A binder for this site on a SnoaL-like domain-containing protein from Pseudomonadota has to satisfy two kinds of chemistry at once. Phenylalanine, leucine and methionine side chains offer a nonpolar surface to cover, while nearby carboxylates and loop backbone groups need polar partners or continued access to water.

The target sequence is: MAFDLEAEVRDLCARRDIQDALCRYMRGQDRLDPELHRSAFHDDAWVDCGLMQGTADEFVSFAQGFLGDLDGSQHIIGQAQIAVNGDKASGEVYFYAWHRTREDGEPKDLVVAGRYVDEYTCKNGEWRISRRREIVDWARTDPAADGFLEGNPLVRPGRRGTDFSQTRDWPA

The starting design, a 73-residue minibinder with an N-terminal loop and two helices, is: VYSLFSDDDNDEAQEEFNAKGSKLFFKAWRELEKIQKKARDNGDPVDPKEVRKVQQESAKEFREIVAEAKENQ

The two are predicted to dock like this:
């Protein structure tokens, strides 16, 4: 079989575009950017998180509401194994997801770690998630222990368009 | 801004959907924590039937929340 440069470039572009969709999913959740979050999915996508399942519209609306009630979140993509076959792809994507929650007014840190088992499709030149099942490998809740950040001169995160990564209003 | 509801008159419905969804998630998660604690306190493995019951009730309740939200469109 001869090396096919065009096919190799298409495969590389597919992998890049799928990675970009995964990043939009994660950022859209953590910055409370529902349009960015939704853009990771095709219109006909189905999402199964075990405790809920639904269309992309239903899942994104739920997730944005849930995350909006939190004090913060951070979703990290780990290793991803992607197999591209034409205009379809499948993947196993590790994630680590931190959530700052409250229990009777007390801050807690909920970590959920697991994997997404995904299907991706290319439609009109755009790679997005078409199907997702979440596997939870482990989870834990701990009392928050980051009170030392209070009053610290560190740059703090924003959501709903206020984060420095979006404003980029560099000091003069 | 993305919304399950397509216009400004649905802002209350969207907020209600978000609140019900968040409440359901924490309710289900706390029930799972109770099952894990019971198993640990007894020196037992977690009972998968108890876990499936929580998952099934949560999935059913979520579909009811979605159905209610669609009636408000």
């Amino acid at each position: 079989m001869a090396f096919d440069l065009e096919a190799e470039v298409r495969d590389l572009c597919a992998r890049r575009d799928i990675q970009d969709a995964l990043c939009r999913y994660m950022r859209g959740q953590d910055r409370l950017d529902p349009e960015l979050h939704r853009s990771a999915f095709h219109d006909d996508a189905w999402v199964d998180c075990g405790l809920m399942q639904g269309t992309a519209d239903e899942f994104v609306s739920f997730a944005q509401g849930f995350l909006g009630d939190l004090d913060g979140s951070q979703h990290i993509i780990g290793q991803a194994q992607i197999a591209v076959n034409g205009d379809k792809a499948s993947g196993e994507v590790y994630f680590y997801a931190w959530h700052r929650t409250r229990e009777d007014g007390e801050p807690k840190d909920l970590v959920v770690a697991g994997r997404y088992v995904d299907e991706y499709t290319c439609k009109n030149g755009e790679w997005r998630i078409s199907r997702r099942r979440e596997i939870v490998d482990w989870a834990r809740t701990d009392p928050a222990a980051d009170g030392f950040l209070e009053g610290n001169p560190l740059v703090r995160p924003g959501r709903r368009g206020t984060d420095f990564s979006q404003t980029r209003d560099w000091p003069a | 801004v993305y919304s399950l509801f397509s216009d400004d008159d649905n802002d209350e419905a969207q907020e209600e959907f978000n609140a019900k969804g968040s409440k359901l998630f924490f309710k289900a998660w706390r029930e799972l924590e109770k099952i894990q604690k019971k198993a640990r306190d007894n020196g037992d493995p977690v009972d998968p039937k108890e876990v499936r019951k929580v998952q099934q009730e949560s999935a059913k309740e979520f579909r009811e929340i979605v159905a209610e939200a669609k009636e408000n469109q």

All structures and binding effects described here are computed predictions, and none is an experimental observation. Each step mutates the incumbent, the best design so far, and is judged against it.

The first step, A59R in the binder's second helix, is predicted to favor binding. Alanine only grazes target G50, L51 and Q53. Arginine reaches target D48 to form a salt bridge, hydrogen-bonds to the backbone of G50 and lies against Q53, while its own backbone pairs with that of L51. A long, positive side chain appears to suit this polar patch, and R59 is carried forward.

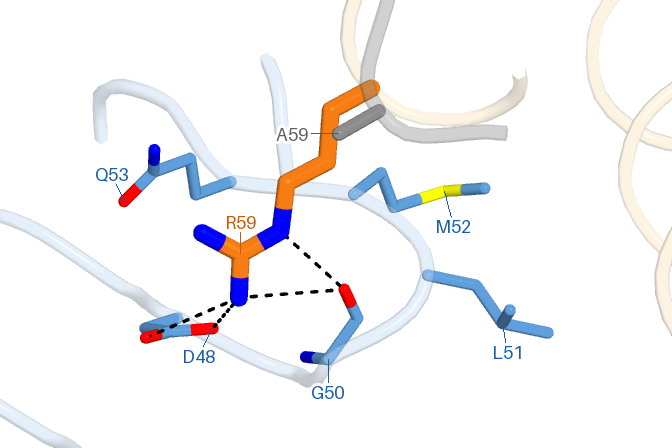
A59R is shown with the old side chain in gray, the new one in orange, and target D48, G50, L51, M52 and Q53 in blue. Throughout, dashed lines are the polar contacts of just the one model drawn; only those that persist from model to model count as bonds in the text.

In the S22G variant, the binder's modelled hold on the target is weaker. Serine, in the first helix, hydrogen-bonds to target D69. Glycine lacks the hydroxyl and generally destabilizes helices. Either could matter, but the variant cannot be placed reliably on the target, so the cause is uncertain. S22 stays.

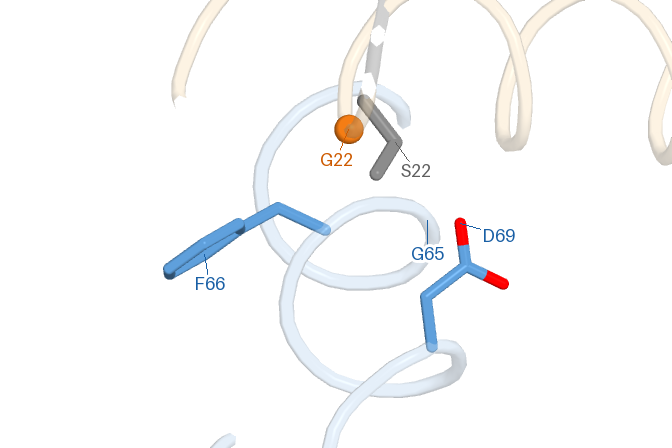
S22G is shown beside target G65, F66 and D69.

After Y2R and R59W together, computed binding moves downward. In the incumbent, loop residue Y2 rests against target P34, R38, D57 and V60 and hydrogen-bonds to D57, while R59 pairs with target D48. Tryptophan cannot supply that charge, and arginine at position 2 might be repelled by target R38. The variant has no dependable structure, and the two effects cannot be separated. Neither mutation is kept.

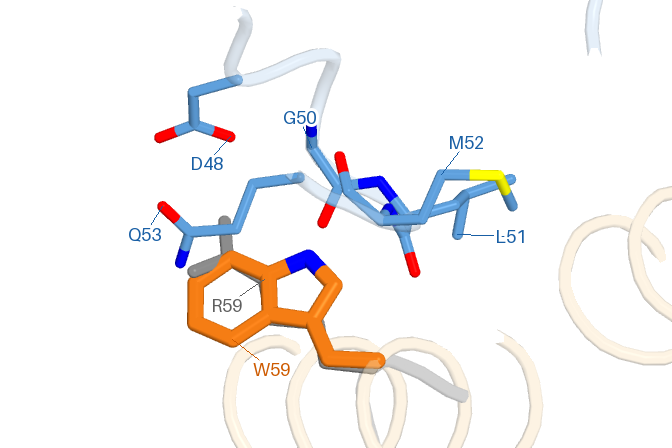
R59W is shown with target D48 and G50 through Q53.

With L4I and F26M, the binder's predicted affinity rises. In the loop, position 4 shifts its contact from target S61 to D57. In the first helix, methionine meets target F66 and T101, as phenylalanine did. Binder W29 also gains contact with target L51, and R59 with target G50, although binder E33 approaches the similarly charged target E103. Small packing adjustments may account for the gain, which belongs to the pair. Both mutations are retained.

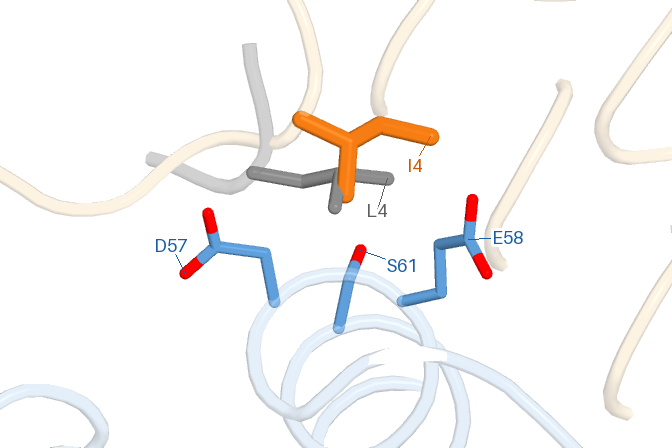
L4I is shown near target D57, E58 and S61.

The V66K variant brings a large loss in predicted affinity. Valine, in the second helix, sits against target E58, and no reliable arrangement emerges with lysine. A positive charge beside a glutamate might seem attractive, but binder K70 already pairs with E58 in the starting design. Position 66 may therefore be more useful for compact packing, and the incumbent keeps V66.

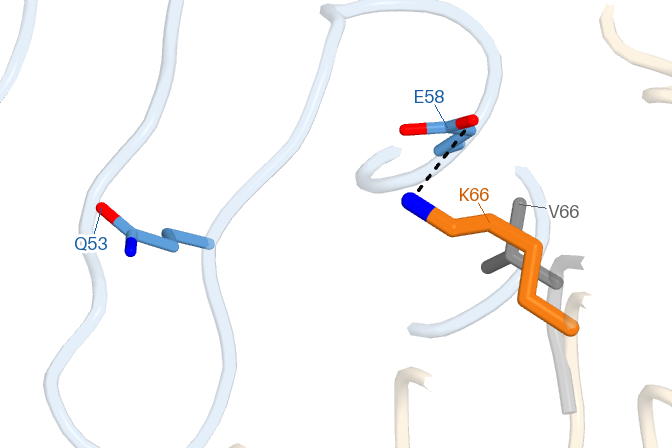
V66K is shown with target Q53 and E58.

Predicted affinity for the variant combining S3G and Q55I goes up. Loop residue S3 has no persistent contact, and glycine only brushes target D57 and S61. In the second helix, Q55 gives up a hydrogen bond to the backbone of target G50, leaving isoleucine in marginal contact with G50 and L51, and R59 loses its backbone pairing with target L51. These local changes do not explain the improvement. New packing elsewhere may contribute, as binder I4 and F62 reach target E58 and binder N18 reaches target S61. Both mutations join the incumbent.

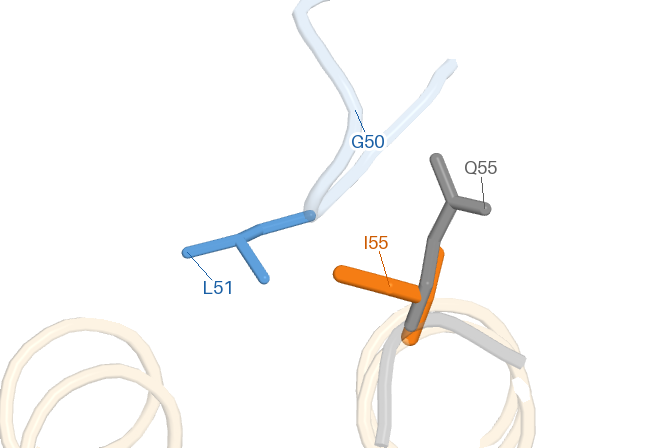
Q55I is shown beside target G50 and L51.

Together, G21R, W29R and E33R in the first helix are predicted to be strongly unfavorable for binding. Beforehand, G21 lies at the edge of target F62, W29 covers target V112 and A139, and E33 hydrogen-bonds to target T141 while sitting near E103. Arginine at 33 could relieve that repulsion, but arginine at 29 would put charge on a nonpolar patch. The variant's placement is uncertain and no single mutation can be blamed. All three are discarded.

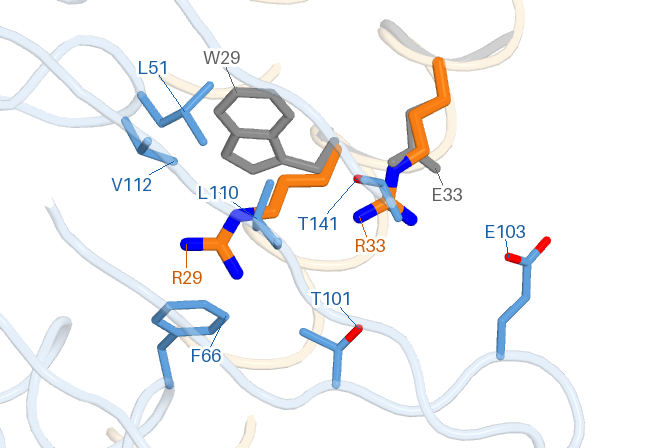
W29R and E33R, laid onto the earlier design's pose, are shown with target L51, F66, T101, E103, L110, V112 and T141.

In the N18L variant, the computed hold on the target is much weaker. Asparagine, in the first helix, contacts target S61 and G65, whereas leucine keeps only G65. The binder's loop also suffers, with Y2 losing target R38 and V60, and I4 losing target D57. The small polar amide may help seat both helix and loop, and N18 remains.

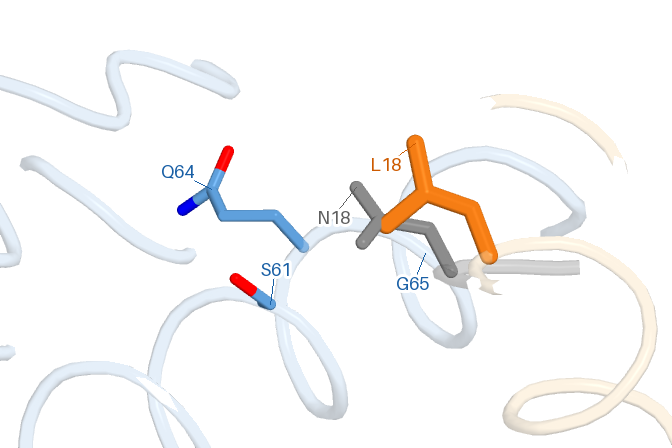
N18L is shown with target S61, Q64 and G65.

After S22E, modelled binding moves sharply downward. Glutamate still lies against target F66, but it replaces serine's hydrogen bond to target D69 with a negative charge close to that carboxylate. Repulsion is a likely penalty. Taken with the glycine result, this suggests that position 22 needs a small hydrogen-bond donor, and serine is retained.

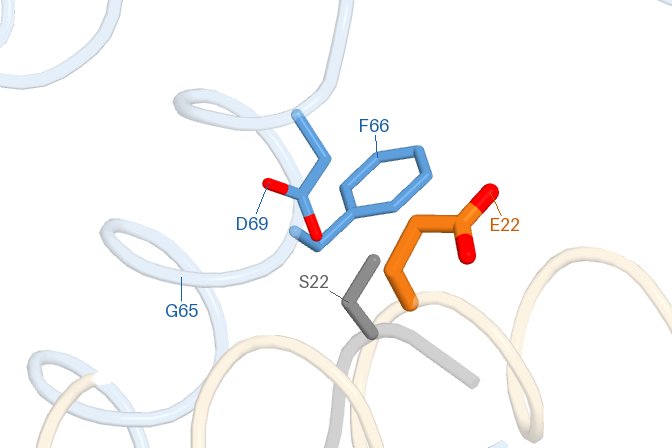
S22E is shown near target G65, F66 and D69.

With G3S, I55Q and R59Q, expected affinity falls steeply. The first two restore starting residues: S3 again has no lasting contact, and Q55 recovers its hydrogen bond to the backbone of target G50. Q59 rests on target M52 and Q53 but lacks arginine's bonds to D48 and G50. Losing the salt bridge plausibly matters, although this step also undoes an earlier favorable pair. The incumbent stands.

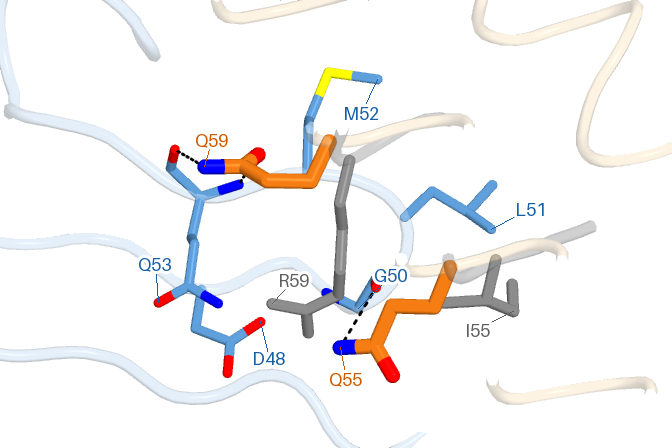
R59Q and I55Q are shown with target D48 and G50 through Q53.

The A28S variant yields a gain in predicted affinity. Both side chains contact target L51 from the first helix, and the hydroxyl makes no new hydrogen bond to the target. Binder F25 gains target M52 and binder L32 gains target L51, while N18 loses target G65. The benefit may thus be indirect, arising from how the helix settles on the target loop. S28 is carried forward.

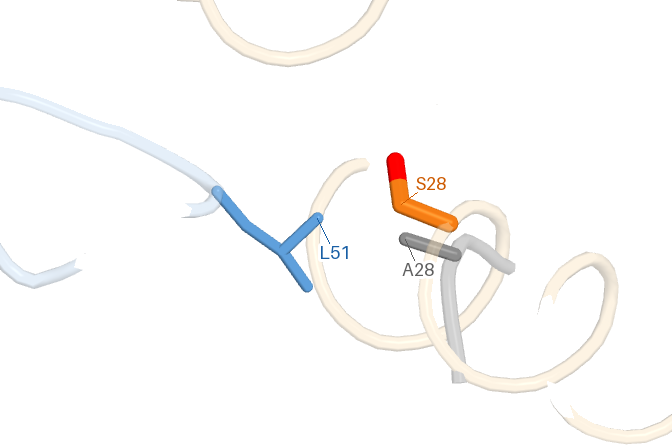
A28S is shown against target L51.

Predicted affinity for the variant pairing S22E with E33I goes far down. Isoleucine would remove the binder's negative charge near target E103, but glutamate again replaces the serine that bonds to target D69. No trustworthy complex is obtained. Since S22E was already very costly alone, the result says little about E33I, and neither is adopted.

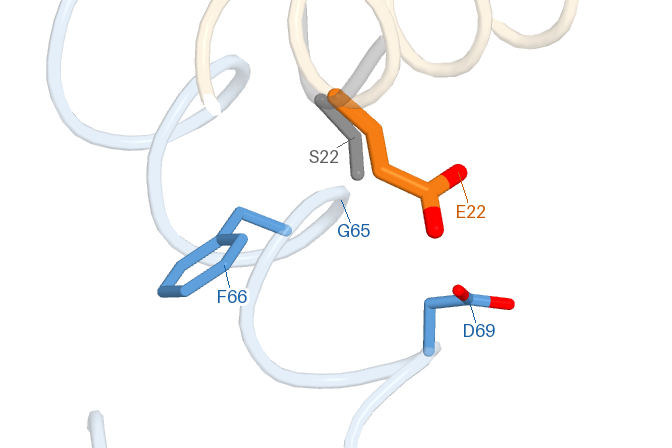
S22E is shown alongside target G65, F66 and D69.

The combination of V1G, D8S and G21F is computed to favor binding. In the loop, position 1 loses a backbone hydrogen bond to target E35, and position 8 has no stable contact before or after. In the first helix, G21 scarcely reaches target M52 and F62, whereas phenylalanine packs against target S61 and F62. Contacts around target S61 also reorganize, as binder I4 gains a backbone hydrogen bond to it and binder Q14 and F17 let go. Added aromatic packing is a plausible explanation, though it is not tested alone. All three mutations are kept.

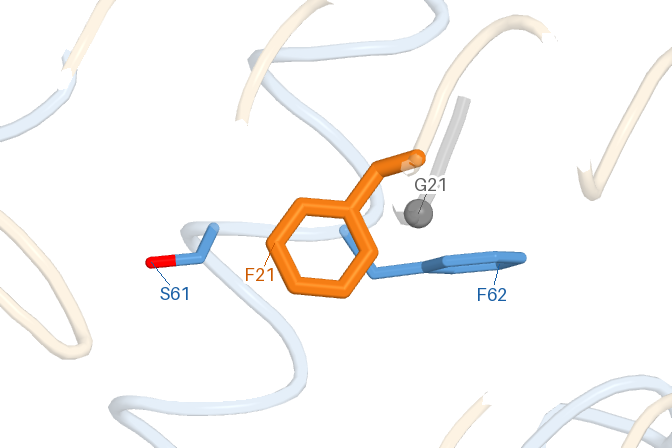
G21F is shown with target S61 and F62.

In the F25L variant, the predicted hold on the target is essentially unchanged. Leucine preserves this first-helix position's contacts with target F62 and F66 but loses L51, and binder M26 loses target T101. A smaller hydrophobic side chain seems sufficient, but it offers no clear advantage, so F25 stays.

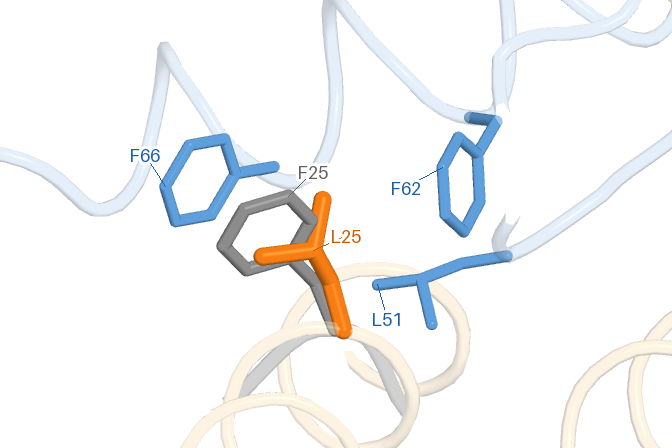
F25L is shown among target L51, F62 and F66.

After S28T, S58A and F62Y, computed binding drops far below the incumbent's. Binder S28 and S58 contact target L51 from the first and second helices, with S58 hydrogen-bonding to its backbone, and binder F62 lies against target M52, E58 and F62. Alanine cannot make that side-chain bond, threonine adds a branch, and tyrosine brings a hydroxyl into partly nonpolar surroundings. Without a credible bound structure, any of these could be responsible, and none is retained.

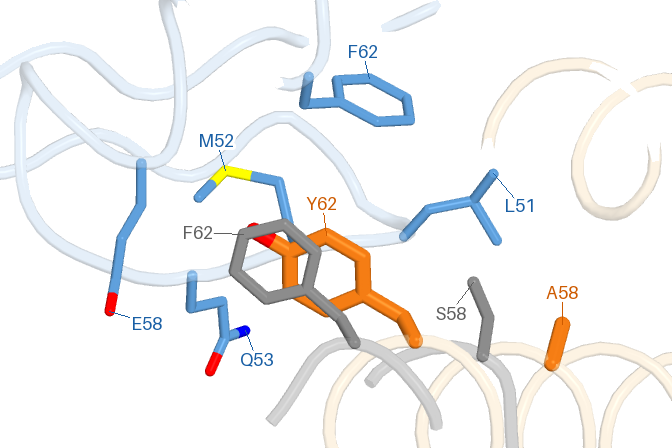
Binder mutations F62Y and S58A are shown with target L51, M52, Q53, E58 and F62.

The best design overall carries V1G, S3G, L4I, D8S, G21F, F26M, A28S, Q55I and A59R. Its interface is modelled with confidence, and it is predicted to bind far better than the starting design.

Its sequence is: GYGIFSDSDNDEAQEEFNAKFSKLFMKSWRELEKIQKKARDNGDPVDPKEVRKVIQESRKEFREIVAEAKENQ

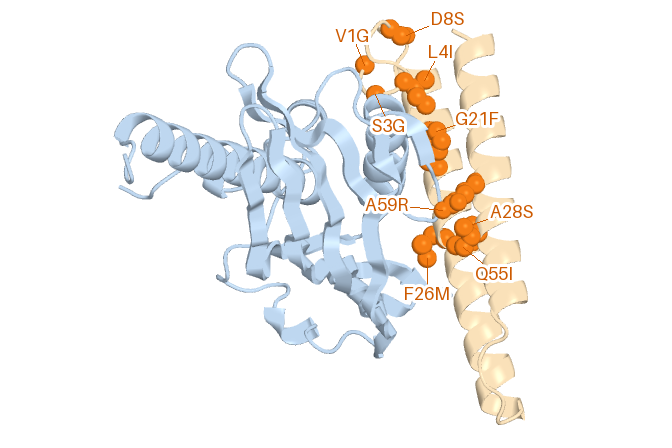
The whole final complex is shown with the target in pale blue, the binder in pale orange, and side chains that differ from the start as orange spheres.

The predictions favor a binder that covers the target's nonpolar surface with hydrophobic side chains. Binder F21, F25 and F62 gather around target F62, with F25 also reaching L51 and F66, and leucine is tolerated at position 25. Binder M26 meets target T101, and W29 covers target L110, V112 and A139. Small serines at binder positions 28 and 58 fit against target L51, while Y2 and I4 hold the binder's loop against the target's helices.

Around that surface, the predictions favor closely matched polar residues on the binder: arginine at 59 for target D48 and the G50 backbone, serine at 22 for target D69, and asparagine at 18 beside target G65. Binder R63 and K70 pair with target E58, next to a compact valine at 66. The clearest changes to avoid are glutamate or glycine at 22, leucine at 18 and lysine at 66. Replacing binder Y2, W29, S58, R59 or F62 also appears risky, although that evidence comes only from combined mutations.